# Reshaping a nanobody against a Streptomyces lysophospholipase

The target was an alpha-beta hydrolase superfamily lysophospholipase from Streptomyces, possibly just one domain of it. The binding site was a largely hydrophobic surface formed by a strand, neighbouring helices and loops, with charged residues at one edge.

Target sequence: MTSGTLTTHDGTRIAHRDHHPTGRPTTTFLLLHGLAGHQGEWGTLAAQLSADGHRVVTYDARGHGVSTRTPATTTREAHVQDAIALIADLDWPP

Starting nanobody: EVQLVESGGGLVQAGGSLRLSCAASGFTESKLVFTWYRQAPGKEREWVAAIDDEDSPIYADSVKGRFTISRDNSKNTVYLQMNSLKPEDTAVYYCNVQEPNPNRLIIFYWGQGTQVTVSS

Predicted structure:
């Protein structure tokens, strides 16, 4: 698991964790938390999915958790752009 | 099973045009978010253009005004019209699709990639 932050198009920082499986992943899940406000429940799910051979990336939505709490915008488009930018920022083996 | 098939890549001279297609099959959701990414040799993968579940397009600054993304929902197919191509646009272009999940799980899949080469 590696942790990081991504600064998006409007200066919003998106906190994330990247959980790699053993071997090559066949599926990558992007988990948006915010319902429980606690990373622990996602940690258990991420571990289970990673054991099943999936790569799992968890992140805090804009306005939540360790991400920027007062982003300039909270539109649906901004949330979509966050996911798109986060996916690009991840390491993808050739 | 889920499949993404990119097509339309090739060799083109600077200033030319290409149209990429990404056909998606095996998805249970009718409204998908499609994103085109590209990766040049020795560089990190970067996003290029996306079209969301409400057909709202988003473009990276480097391609605004030159590339157009569109979707045919009846075929679950997305297109990337690339005009005024530059040598800097040379890359493998990957289709990515996000399938929303009610449990806040976002599953996304990559296509195999299609090579675009722009000669000067």

Residues are numbered sequentially along each chain, not by an antibody convention. All structures and outcomes came from computation, and none from experiment.

In the starting model, the nanobody's CDR3 lay along the target strand, its R104, I106 and F108 making backbone hydrogen bonds with target L32, L30 and T28. Framework residues covered target I84, I87, A88 and W92, while the acidic D52, D53 and E54 of CDR2 formed salt bridges with target R76.

Every change was made in the nanobody, and each candidate was compared with its parent sequence, the best design up to that point.

## S56E, L105V and F108H

Predicted binding fell after S56E, L105V and F108H. In the parent, S56 in CDR2 had no steady contact, L105 packed against target F29 and L31, and F108 lay among target T28, L30, I87 and W92. The candidate could not be placed reliably. Shrinking one hydrophobic side chain and making another polar may both have cost packing.

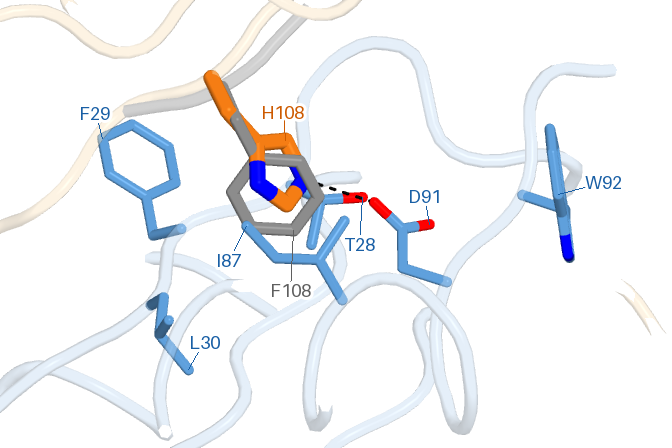
F108H near target T28, L30, I87 and W92, with the old side chain gray, the new one orange and target residues blue. The close-ups each come from a single predicted structure, whose polar contacts are dashed; some don't hold up in repeat predictions, and the text doesn't count them.

## I106F

I106F made the modelled binding weaker. The isoleucine had rested on target L30, with a backbone hydrogen bond to the same residue. No dependable pose emerged for phenylalanine, so it is only an inference that the ring fitted poorly beside the paired strands.

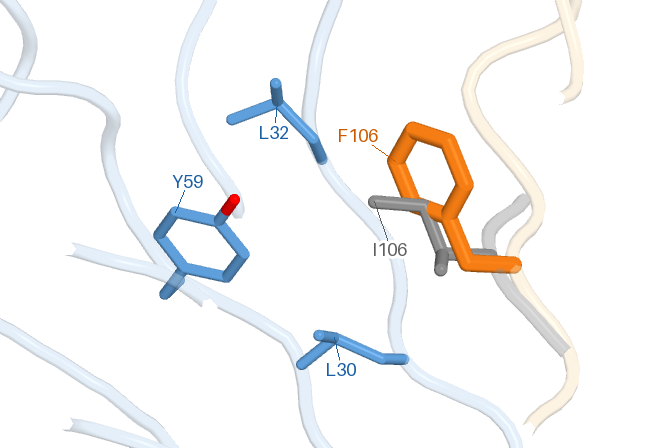
I106F with target L30, L32 and Y59.

## V33W, R104N and F108Y

Carrying V33W, R104N and F108Y, the nanobody was predicted to underperform the parent sequence. V33 in CDR1 had only grazed target V80, while R104 had packed against target L32 and L35. Asparagine lacks arginine's long aliphatic stem, and tyrosine added a hydroxyl at 108, in mostly nonpolar surroundings. With the pose uncertain, none could be singled out.

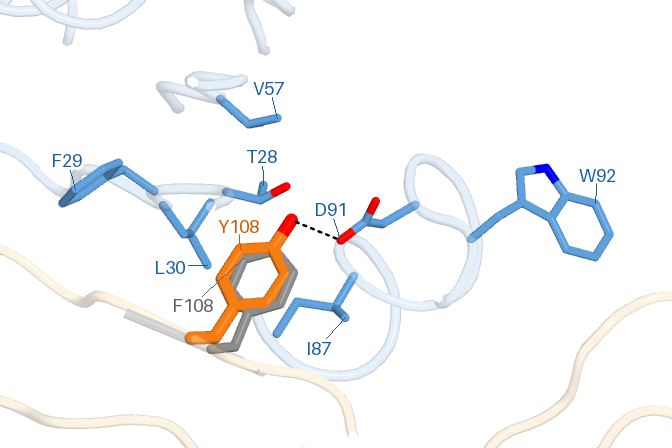
F108Y with target T28, L30, I87, D91 and W92.

## T35L, I58H and F108R

The combination of T35L, I58H and F108R brought a steep decline in computed binding. T35 in CDR1 had contacted target I84, and I58 in CDR2 had lain across target E77, V80 and Q81. There was no trustworthy new pose. Burying a charge at 108, beside target L30 and I87, was one plausible cost.

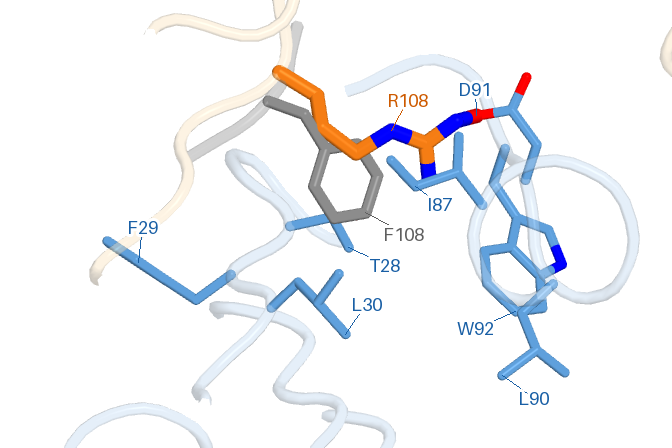
F108R with target L30, I87, L90 and W92.

## T35A

With T35A alone, the nanobody was expected to bind more loosely. Alanine removed the methyl and hydroxyl of a threonine that had packed against target I84. That may have left a gap over the helix, though the model was too uncertain to show one.

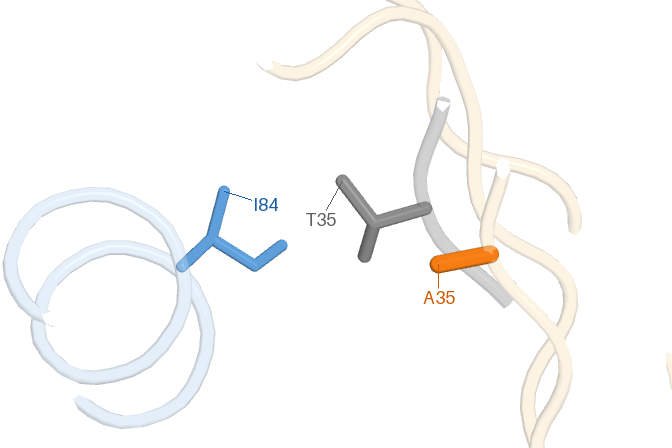
T35A beside target I84.

## N103Q

Under N103Q, predicted binding stayed put. Both amides merely brushed target W42 from CDR3, so the extra methylene apparently had little to act on. Elsewhere, the nanobody's E44 came near the similarly charged target D89. The change was not kept.

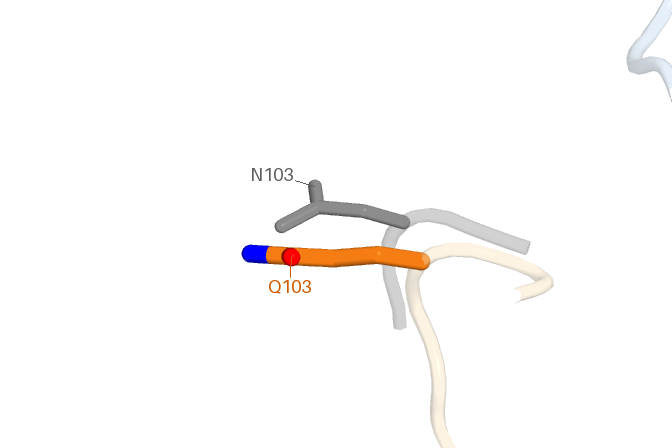
N103Q, with no target residue close enough to be drawn.

## V33W

Modelled binding was reduced after V33W on its own. Valine had made only glancing contact with target V80, and the tryptophan variant gave no reliable pose. The indole was perhaps too large for this spot, and may have contributed to the earlier loss with R104N and F108Y.

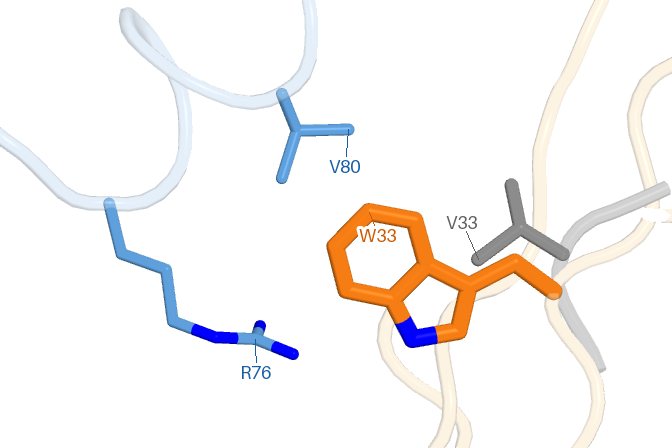
V33W with target R76 and V80.

## N96F, I106V and Y109Q

N96F, I106V and Y109Q together made predicted binding much weaker. In the parent's CDR3, N96 and Y109 had lightly touched target I87 and T27, respectively, while I106 sat on target L30. The complex was poorly defined. Added bulk at 96 or trimmed packing at 106 could have been responsible.

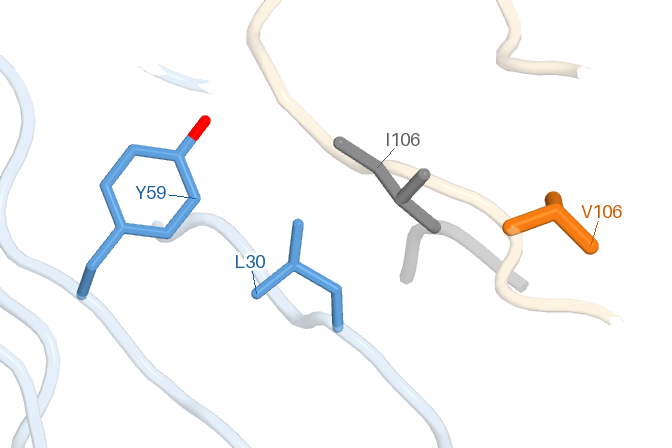
I106V with target L30 and Y59.

## Y109N

The Y109N candidate performed like the parent sequence in the predictions. Where tyrosine had skimmed target T27, asparagine hydrogen-bonded to the backbone of target T26 and T27 and packed against T26. The nanobody's V33 also settled onto target V80, but its Q98 left target I87. Exposed hydrogen bonds compete with water, which may explain the lack of gain. The parent was retained.

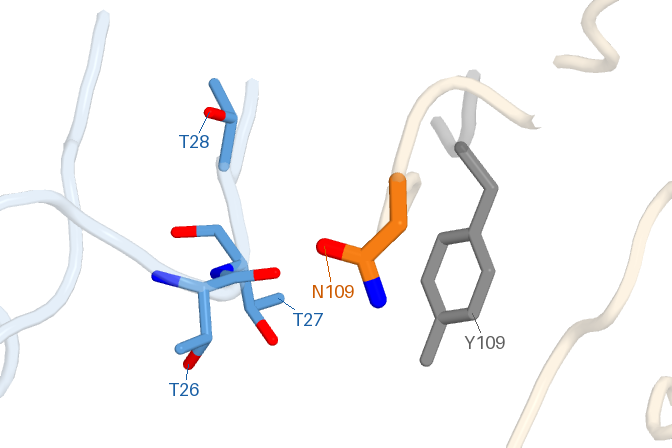
Y109N with target T26, T27 and T28.

## V33L, Q98R and I107L

Changing V33L, Q98R and I107L together led to a large drop in computed binding. V33 had sat at the margin of target V80, while in CDR3, Q98 had packed against target I87 and I107 against target F29. No convincing pose remained. Arginine's charge beside a hydrophobic helix face was a possible cause, as was the altered branching at 107.

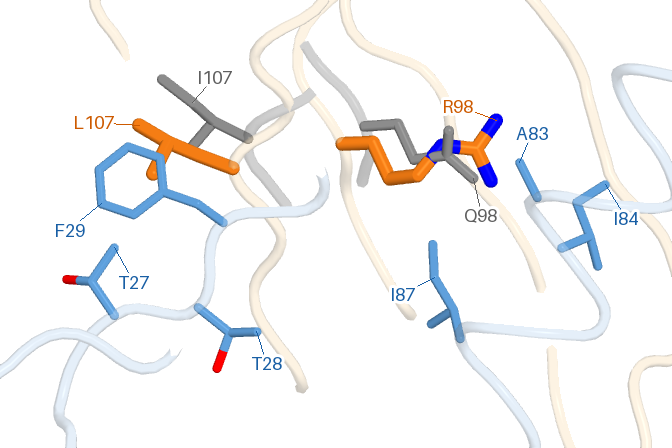
I107L and Q98R with target F29, I84 and I87.

## N101L

With N101L in place, the nanobody was predicted to bind more tightly. Asparagine at this CDR3 position had no steady contact, whereas leucine packed against target F29. The nanobody's L105 also reached target L45 and L49, although its I106 lost packing on target L30 and its E44 approached target D89. Extra hydrophobic burial probably outweighed those costs. This candidate became the parent sequence.

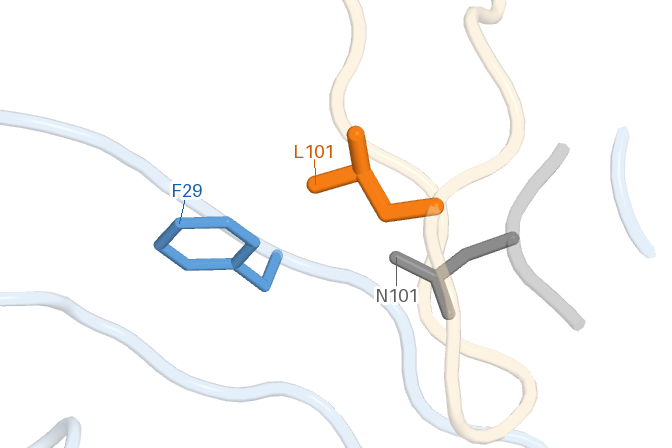
N101L beside target F29.

## V33L, I58Y and F108L

When V33L, I58Y and F108L were added, predicted binding went up sharply. L33 lightly touched target V80 and I84, where valine had no steady contact in this parent. Y58 kept isoleucine's packing on target V80 and Q81 and extended it to E77. L108 kept phenylalanine's contacts with target T28, L30 and I87, and restored the backbone hydrogen bond to T28 and the packing on W92, both absent from the parent's model.

Flexible, nonpolar leucine may have let the strands seat better, but no change was isolated, and V33L had also appeared in a much poorer candidate. Some packing was lost, including that of the nanobody's L101 on target F29 and its L105 on target L49. All three changes were carried forward alongside N101L.

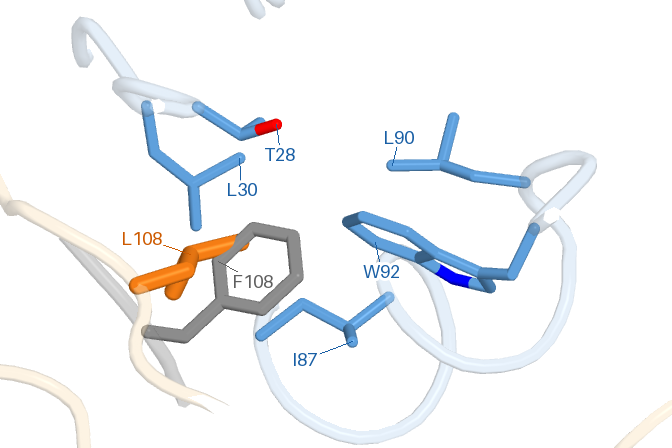
F108L with target T28, L30, I87 and W92.

## L108P

Computed binding was greatly reduced after L108P. Proline kept only the contact with target W92, losing the backbone hydrogen bond to T28 and the packing on T28, L30 and I87. It has no amide hydrogen and suits a paired strand poorly, which probably explained the damage. New packing by the nanobody's L33, T35 and Y37 on the target helix did not compensate.

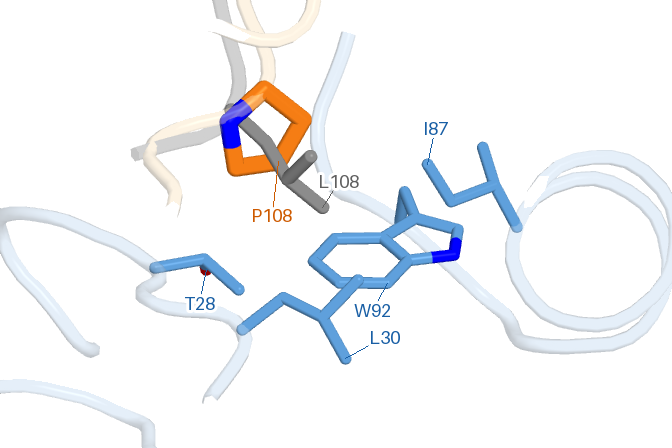
L108P with target T28, L30, I87 and W92.

## N103D

N103D made no appreciable difference to predicted binding. Asparagine had just grazed target L31 in this parent, and aspartate had no steady contact. As with glutamine earlier, the side chain seemed peripheral, and the change was dropped.

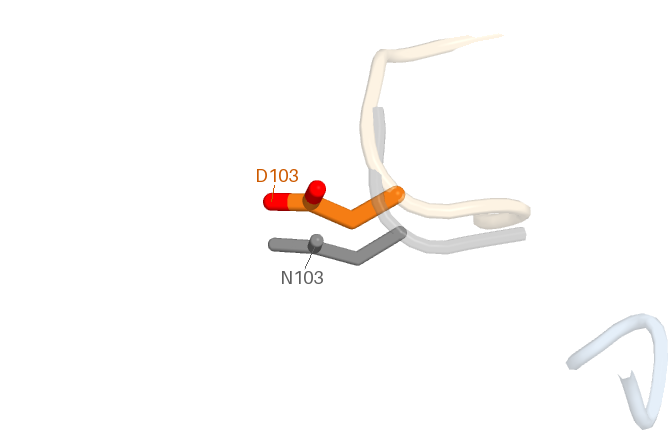
N103D, with no target residue near enough to be shown.

## S56D, Q98V and L108I

With S56D, Q98V and L108I, the candidate fell far short of the parent sequence in modelled binding. Serine had been on the fringe of target R76 and E77; aspartate formed a salt bridge with the first but sat near the negative charge of the second. V98 scarcely reached target I87, on which glutamine had packed. I108 kept the backbone hydrogen bond to target T28 but no longer packed against it. Repulsion and thinner packing may have combined, despite closer contact between the nanobody's L33 and the helix.

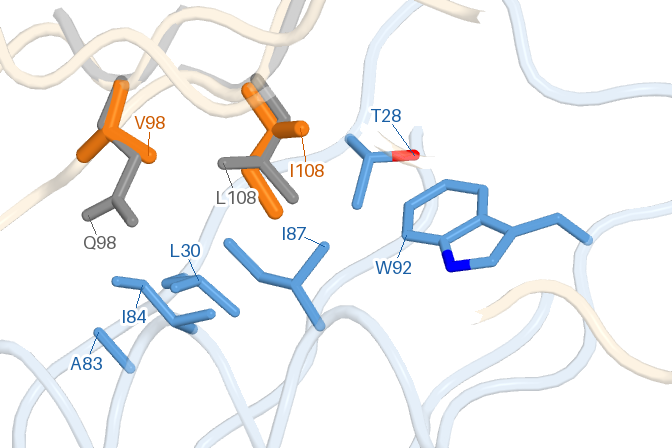
L108I and Q98V with target T28, L30, I87 and W92.

## T35I, I107W and L108V

The changes T35I, I107W and L108V produced a severe decline in predicted binding. I35 packed on target I84, which threonine had only brushed in this parent. However, W107 contacted target L30 instead of F29, and the backbone hydrogen bond at 108 moved from target T28 to F29. V108 packed on target F29, L31 and I87, and the nanobody's L105 lost target L31. This suggested that the strand pairing had slipped by one residue, though the responsible change was not isolated.

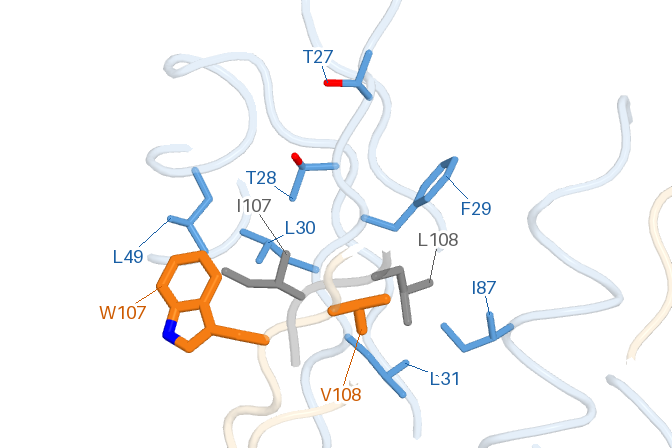
L108V and I107W with target T28, F29, L30, L31 and I87.

## Y58M

With Y58M, the nanobody was expected to bind about as before. Methionine kept tyrosine's packing on target E77 and V80 but not Q81. The nanobody's D53 and E54 lost their salt bridges to target R76, while its L33 and Y37 gained packing on target I84, possibly an even trade. Tyrosine was retained.

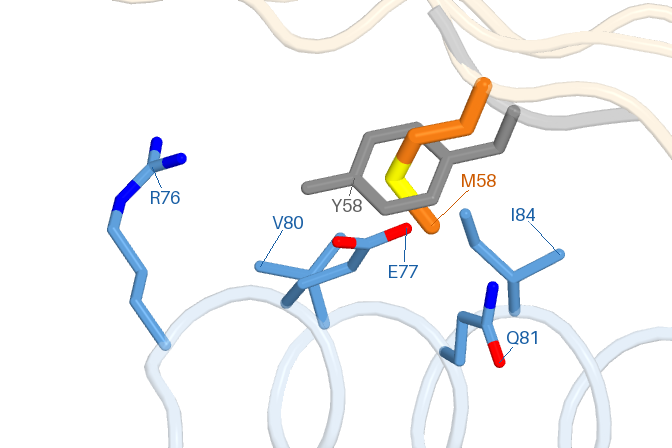
Y58M with target R76, E77, V80 and Q81.

## The design with V33L, I58Y, N101L and F108L

The best design overall carried these four changes. It was predicted to bind far better than the starting nanobody, with a confidently modelled interface.

Final sequence: EVQLVESGGGLVQAGGSLRLSCAASGFTESKLLFTWYRQAPGKEREWVAAIDDEDSPYYADSVKGRFTISRDNSKNTVYLQMNSLKPEDTAVYYCNVQEPLPNRLIILYWGQGTQVTVSS

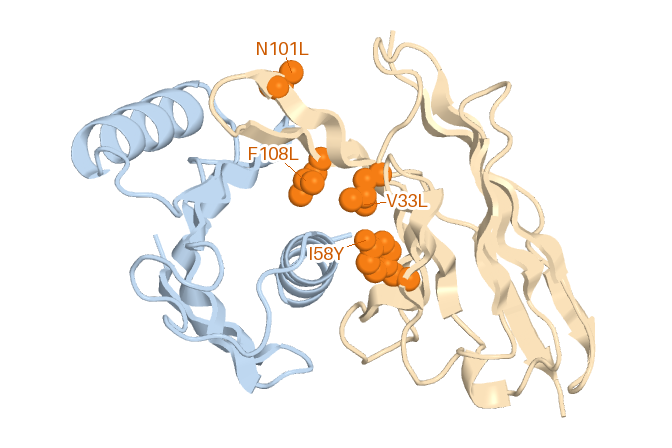
The whole final complex, with the target pale blue, the nanobody pale orange and the side chains that differ from the start as orange spheres.

## What the predictions favored at this site

The predictions favored a CDR3 paired in register with the target strand, through backbone hydrogen bonds from nanobody positions 104, 106 and 108 to target L32, L30 and T28. Medium-sized aliphatic side chains suited this stretch: L105, I106, I107 and especially L108, which sat among target L30, I87 and W92. Leucine also helped at 101, although its contact with target F29 did not persist.

Over target I84, I87, A88 and W92, the favored design kept the nanobody's Y37, R45, W47, A50, Q98 and W110. Its acidic residues at 52 to 54 faced target R76, though some of those salt bridges could be lost without a net predicted cost. Tyrosine and methionine served similarly at 58, and the polar replacements tried at 103 and 109 were neutral.

The clearest changes to avoid in the nanobody were proline at 108, phenylalanine at 106, tryptophan at 33 and alanine at 35, each unfavorable alone. Polar, charged or beta-branched residues at 108, replacements at 98 or 107, and acids at 56 appeared only in losing combinations, so the predictions argued against them less directly.